Scientist: The target is a DUF4399 domain-containing protein from Zetaproteobacteria.

Target sequence: MNIQESLSRVALIAVIFGLTACSEPKAPPHVSIVQPADGATVGQRFKVVMAVEGMKVRKAGEIVNGTGHFDLIVDGSAAPMGEVIFKDHQHLHYKDGQSEATLHLYPGKHSLTLQFANGLEKSYGQSLSHTISVTVK

Starting minibinder: SKVSDAELDAIAEEARRDPNAKYIFVENGADFDDDDDDDDDDNYETRGLYVELGGRSYFFSAKRPRAQ

The two are predicted to dock like this:
Amino acid sequence: MNIQESLSRVALIAVIFGLTACSEPKAPPHVSIVQPADGATVGQRFKVVMAVEGMKVRKAGEIVNGTGHFDLIVDGSAAPMGEVIFKDHQHLHYKDGQSEATLHLYPGKHSLTLQFANGLEKSYGQSLSHTISVTVK
Amino acid sequence: SKVSDAELDAIAEEARRDPNAKYIFVENGADFDDDDDDDDDDNYETRGLYVELGGRSYFFSAKRPRAQ
């Protein structure tokens, strides 16, 4: 049995497995509140930085596949898939494609839920949401 | 209710200083008024203030010229 022939077959198998191992399924899209950090203590005026991976930010107005904008929900929960997100003091719509905002909020413990929504304000559901807790002093 | 930009700032400062006021102030986000706000904002941005005080809810908004 030839050692060179054995090494050649091992190398060929490694290349095949290497290609398969490097070919992974795409990661699901997700959104995150980059700032503030979960559990942070903040003043009554603070910056919120929002990000999305696997989707593109676009102003509201029309549905474009793979795009959306950020909604920030104060003291509420993620909106179910396909539900139109309310416009009120707890559901802040960044419909012009903003990814940063300044929020003024009264003292206490609050939750912030980032929700991605399509161009007609329909929620992408809980899989494209992110909730943090902050303490406002 | 619609107010001037200066009036909104004054109300927001009053709310911030009142320990019994629960407020949310938004400078470039959701409209807190009824349906009267959708014909504007080429050169203006809308600011909104929600205040809960004494068991009552108050909504104020103002338009501010966009910077730049």

Colleague: All binding outcomes here are predicted from modeled target–binder complexes, not measured.

Scientist: The first trial changes the binder's tyrosine 23 to aspartate, phenylalanine 25 to methionine, aspartate 31 to tyrosine and tyrosine 50 to isoleucine. What do the originals touch?

Colleague: Tyr23 and Phe25, on the binder's first strand, lie along target residues His104 to Tyr106. Loop residue Asp31 meets target Lys87, and Tyr50, on the second strand, meets target His89. Predicted affinity is far lower, so the start remains the incumbent. With no reliable pose, blame cannot be assigned.

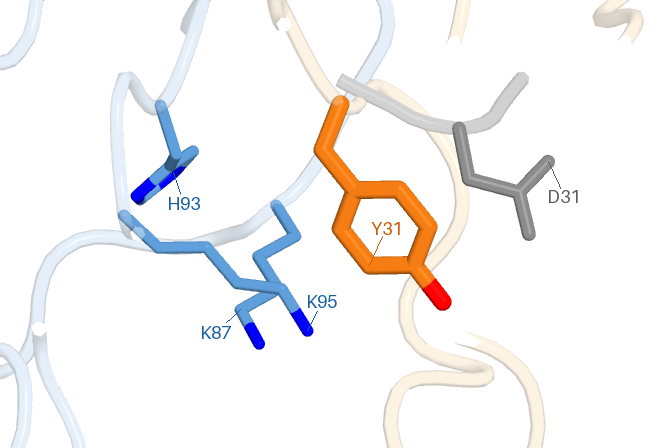
Aspartate 31 to tyrosine near target Lys87, His93 and Lys95, with old side chains gray, new ones orange and target residues blue. Each close-up shows one of several predicted models, with close polar atoms joined by dashes; only those that persist from model to model count as bonds in the text.

Scientist: What about arginine 16 to methionine, phenylalanine 25 to leucine, glutamate 27 to tyrosine and asparagine 28 to histidine?

Colleague: Helical Arg16 grazes target Gln44, Phe25 and Glu27 engage target His104, and Asn28's backbone hydrogen-bonds to target Gln98. The variant comes out behind in the prediction, its placement too uncertain to say why.

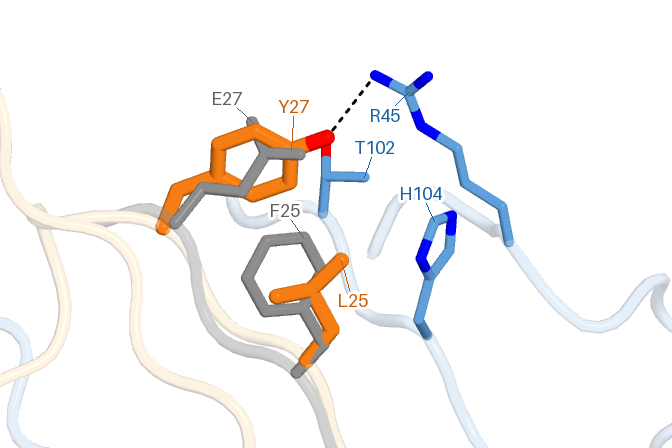
Glutamate 27 to tyrosine and phenylalanine 25 to leucine, with target Arg45, Thr102 and His104.

Scientist: And tyrosine 23 to tryptophan alone?

Colleague: Tyr23 hydrogen-bonds to target Gln44, rests against His104, Leu105 and Tyr106, and pairs backbones with Tyr106. Predicted affinity is far higher, making this the incumbent. Tryptophan trades the Gln44 hydrogen bond for packing and keeps the rest. Its broader ring may suit this surface, though the binder's loop contacts also shift.

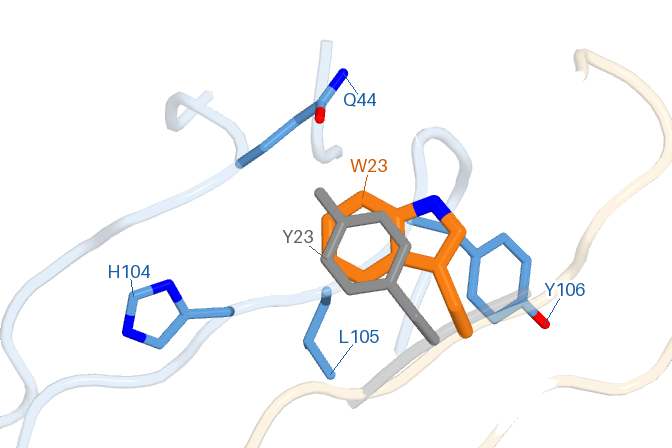
Tyrosine 23 to tryptophan, with target Gln44, His104, Leu105 and Tyr106.

Scientist: Next, phenylalanine 25 to tyrosine, glutamate 27 to aspartate and alanine 30 to methionine?

Colleague: The first two contact target His104, and Ala30 sits against target Tyr94. This falls behind in the prediction. Met30 also reaches target Leu92 and His93, but binder Asp31 loses its backbone bond to His93, so the added bulk may displace the loop.

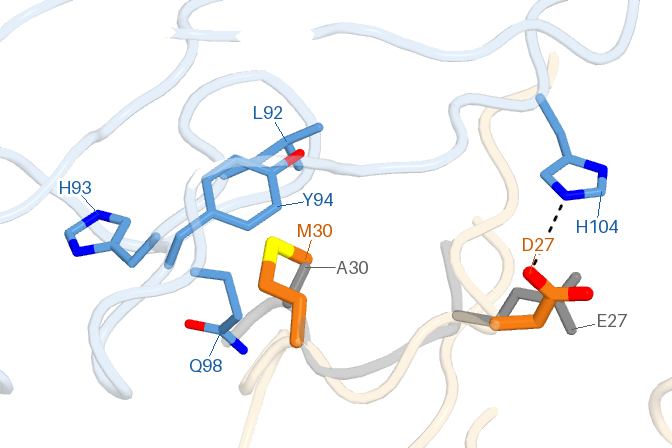
Alanine 30 to methionine and glutamate 27 to aspartate, with target Leu92, His93, Tyr94 and His104.

Scientist: Suppose we take alanine 21 to leucine, alanine 30 to glutamate and phenylalanine 32 to leucine.

Colleague: Ala21 brushes target Tyr106, Ala30 meets Tyr94, and Phe32 pairs backbones with target Asp88. Predicted affinity is lower. Leu32 lacks that pairing, which may outweigh a new salt bridge between binder Asp31 and target Lys95.

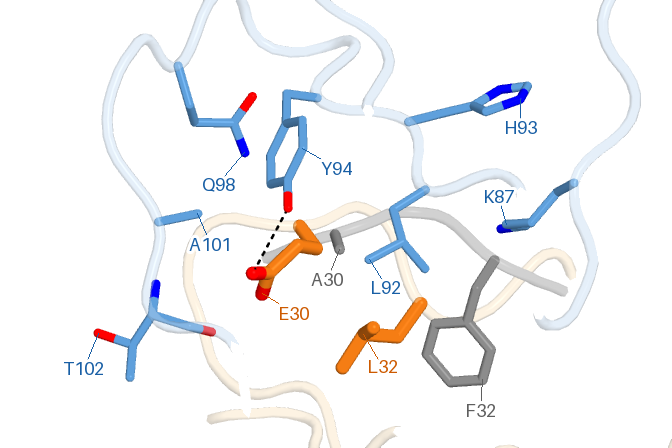
Alanine 30 to glutamate and phenylalanine 32 to leucine, with target residues including Lys87, Leu92 and Tyr94.

Scientist: How about alanine 21 to leucine, lysine 22 to asparagine, tryptophan 23 to tyrosine and tyrosine 50 to tryptophan?

Colleague: The first three border target Tyr106, and Tyr50 leans on target His89. The prediction is about level, and the incumbent stays. Tyr23 regains its hydrogen bond and Trp50 reaches Tyr106, perhaps offsetting lost loop contacts.

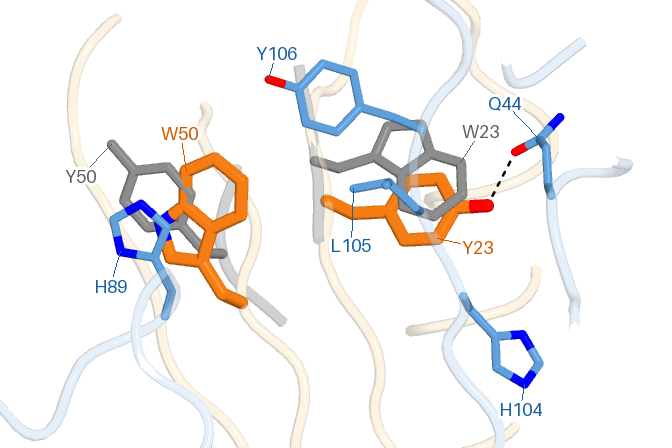
Tryptophan 23 to tyrosine and tyrosine 50 to tryptophan, with target Gln44, His89 and Tyr106.

Scientist: Then arginine 16 to asparagine, phenylalanine 25 to tryptophan, alanine 30 to glutamate and tyrosine 50 to valine?

Colleague: In order, they graze target Gln44 and contact His104, Tyr94 and His89. The variant trails in the prediction. Asn16 and Glu30 gain hydrogen bonds to target Gln44 and His93, but packing against target Leu92 and His104 thins, which may matter more.

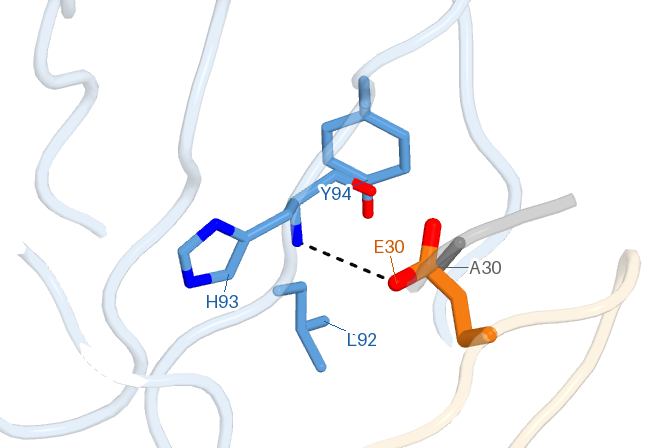
Alanine 30 to glutamate, with target Leu92, His93 and Tyr94.

Scientist: What of alanine 21 to isoleucine, tryptophan 23 to tyrosine and phenylalanine 25 to methionine?

Colleague: These line the target's His104 to Tyr106 stretch. Predicted affinity comes out lower. Backbone pairing there survives, but binder Phe32 exchanges its bond to target Asp88 for packing. Methionine may also cover His104 less well than a flat ring.

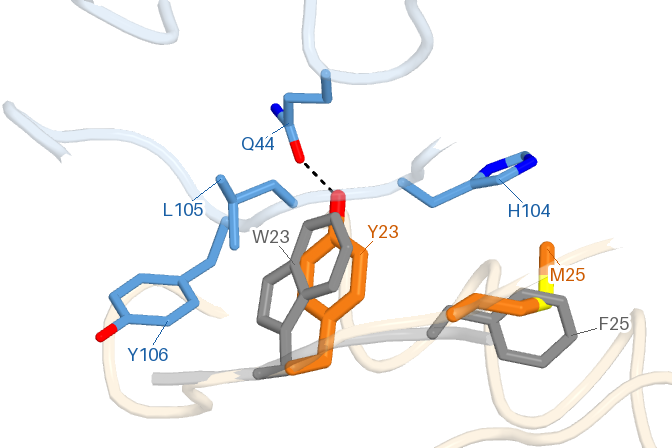
Tryptophan 23 to tyrosine and phenylalanine 25 to methionine, with target Gln44, His104, Leu105 and Tyr106.

Scientist: And alanine 21 to aspartate, aspartate 31 to glutamine and phenylalanine 32 to glutamine?

Colleague: Ala21 skims target Tyr106. Asp31 salt-bridges target Lys87, touches Lys95 and pairs backbones with His93, while Phe32 pairs with Asp88. This lands far behind in the prediction, without a dependable pose. Removing a negative charge beside those lysines is a plausible cause.

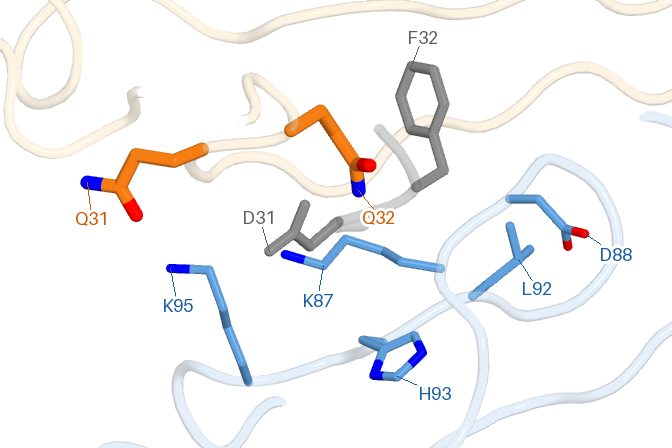
Aspartate 31 and phenylalanine 32 to glutamine, overlaid on the earlier pose, with target Lys87, Asp88, His93 and Lys95.

Scientist: Now tryptophan 23 to tyrosine, valine 26 to alanine and phenylalanine 32 to methionine?

Colleague: Trp23 spans target Gln44 and His104 to Tyr106, Val26 touches target Leu92, and Phe32 bonds to Asp88's backbone. The variant comes out ahead in the prediction, and all three substitutions carry forward. Met32 keeps that bond while nestling against target His89 and Leu92. Binder Glu27 gains a salt bridge to target Arg45 and backbone pairing with Thr102. Smaller Ala26 may let the strand settle closer, but no substitution is isolated.

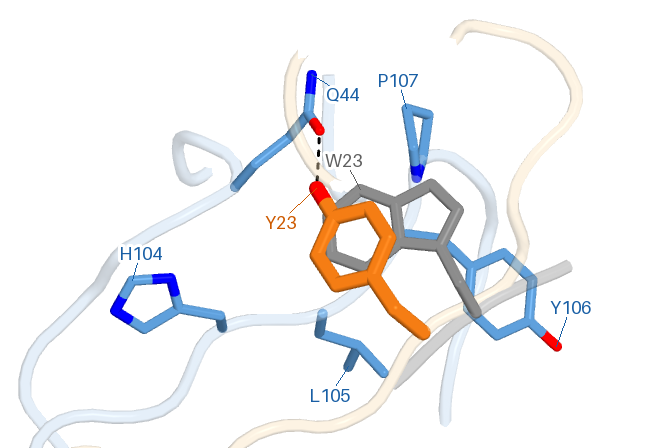
Tryptophan 23 to tyrosine, with target Gln44 and His104 through Pro107.

Scientist: What does aspartate 33 to alanine do by itself?

Colleague: Asp33 only skirts target Lys87. Predicted affinity is essentially unchanged, so the incumbent stands. Alanine also makes only glancing contact, suggesting this charge contributes little.

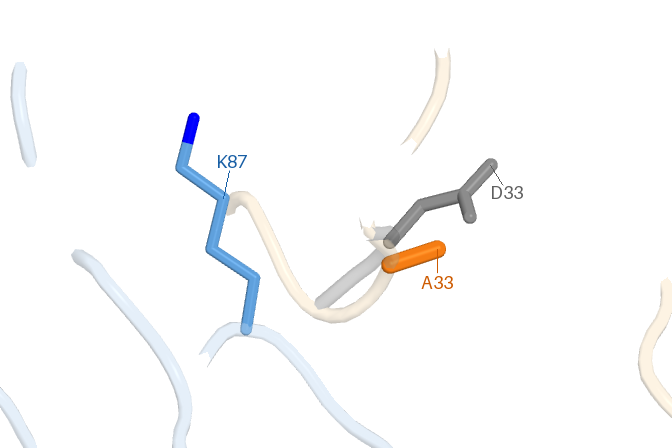
Aspartate 33 to alanine, with target Lys87.

Scientist: Consider arginine 16 to tyrosine, aspartate 33 to serine, aspartate 34 to valine and glutamate 45 to phenylalanine.

Colleague: Arg16 now rests on target Gln44, Asp33 grazes Lys87, Asp34 pairs backbones with Lys87, and Glu45 sits near the like-charged target Asp96. The prediction puts this behind. Tyr16 hydrogen-bonds to target His104, but Val34 loses its pairing and binder Asp31 its salt bridge, so a looser hold on Lys87 may be responsible.

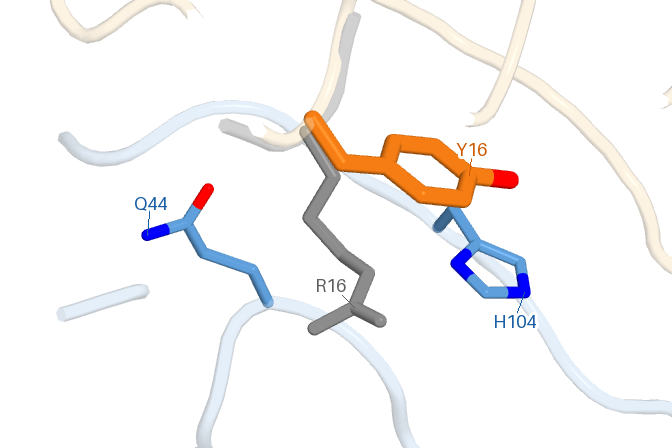
Arginine 16 to tyrosine, with target Gln44 and His104.

Scientist: And phenylalanine 25 to tryptophan, aspartate 31 to leucine, aspartate 33 to glutamate and glutamate 45 to aspartate?

Colleague: Phe25 covers target His104, Asp31 bridges Lys87 and Lys95, and the others lie near Lys87 and Asp96. Predicted affinity is far lower, and no trustworthy pose emerges. Leucine cannot form salt bridges, which again casts suspicion on replacing Asp31.

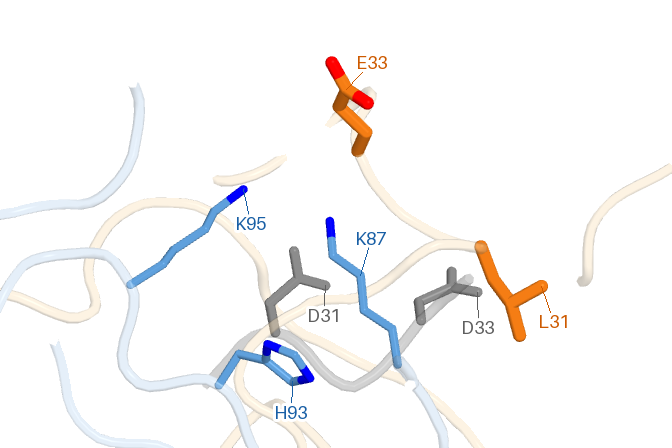
Aspartate 31 to leucine and aspartate 33 to glutamate, overlaid on the earlier pose, with target Lys87, His93 and Lys95.

Scientist: What about isoleucine 24 to valine, glutamate 27 to aspartate, asparagine 28 to valine and tyrosine 50 to glutamate?

Colleague: Ile24 fits against target Val74, His89, Leu92 and Leu105. Glu27 engages target Arg45, Thr102 and His104, Asn28 bonds to the backbone of Glu100 and Thr102, and Tyr50 meets His89. This finishes far behind in the prediction, with no convincing pose. Shorter side chains may fall short of their partners, and valine lacks asparagine's hydrogen-bonding amide.

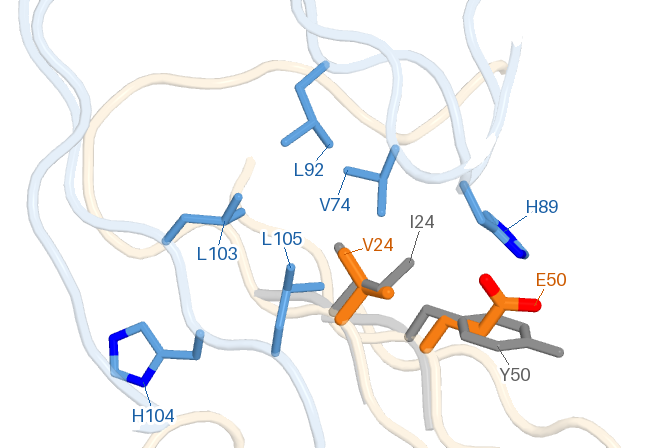
Isoleucine 24 to valine and tyrosine 50 to glutamate, with target Val74, His89, Leu92 and Leu105.

Scientist: Next, isoleucine 11 to leucine, arginine 16 to methionine, aspartate 33 to alanine and aspartate 42 to proline?

Colleague: Ile11 has no lasting target contact, Arg16 lies against target Gln44, and the aspartates brush target Lys87 and Lys59. Predicted affinity is higher, and this becomes the incumbent. Met16 reaches both Gln44 and His104, possibly helped by shedding positive charge near target Arg45. Ala33 alone made little difference, while contacts cannot explain any effect of Leu11 or Pro42.

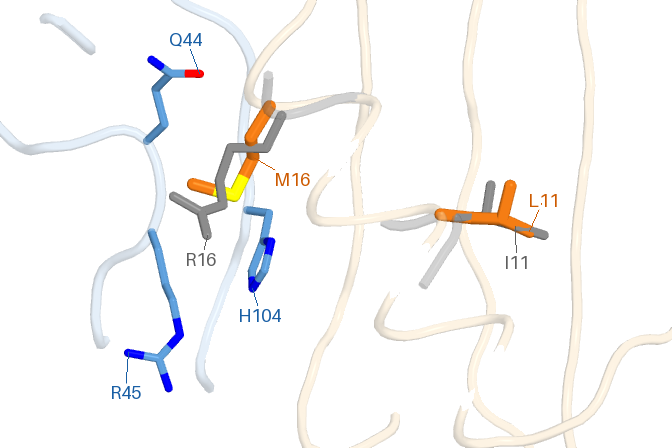
Arginine 16 to methionine and isoleucine 11 to leucine, with target Gln44, Arg45 and His104.

Scientist: And glutamate 13 to lysine, asparagine 28 to glutamine and alanine 33 to leucine?

Colleague: Glu13 and Ala33 lightly touch target His104 and Lys87 respectively, while Asn28 bonds to Glu100 and Thr102. The variant slips behind in the prediction. Gln28 keeps Thr102 but loses target Glu100 and Ala101, so it may be too long.

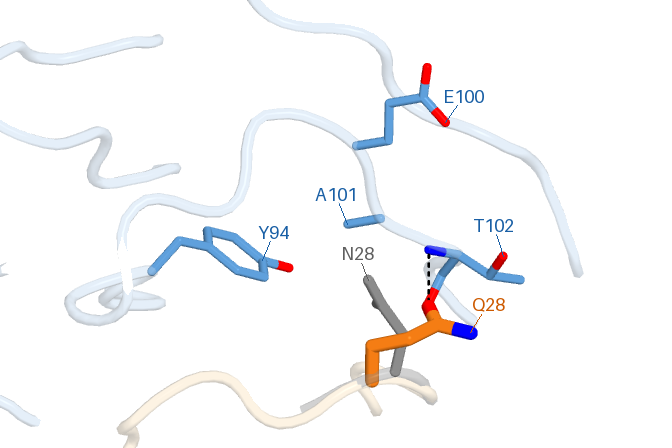
Asparagine 28 to glutamine, with target Tyr94, Glu100, Ala101 and Thr102.

Scientist: Which design is best overall?

Colleague: The incumbent, far ahead of the start in the prediction, carrying Leu11, Met16, Ala26, Met32, Ala33 and Pro42, with Tyr23 restored.

Final sequence: SKVSDAELDALAEEAMRDPNAKYIFAENGADMADDDDDDDDPNYETRGLYVELGGRSYFFSAKRPRAQ

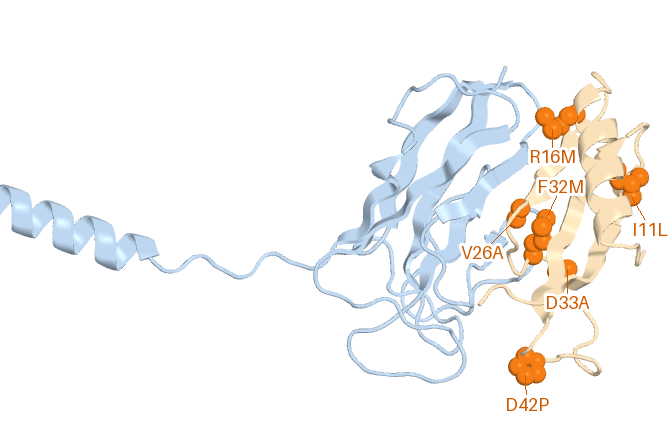
The final complex, with the target pale blue, the binder pale orange and side chains differing from the start as orange spheres.

Scientist: So what does this target want?

Colleague: The predictions favor a binder strand pairing with target Thr102, His104 and Tyr106, with tyrosine or tryptophan at 23, isoleucine at 24 in the hydrophobic patch, and phenylalanine at 25. In the following loop they favor Glu27 facing target Arg45, Asn28 bonding to the target backbone, a small residue at 30, Asp31 by the target's lysines, and Met32 against target His89 and Leu92. Binder Met16 and Tyr50 supply flanking packing. They argue against removing Asp31's charge, replacing Phe25, enlarging Ala30 or shortening Glu27, although those substitutions always came with others, so each warning is an inference.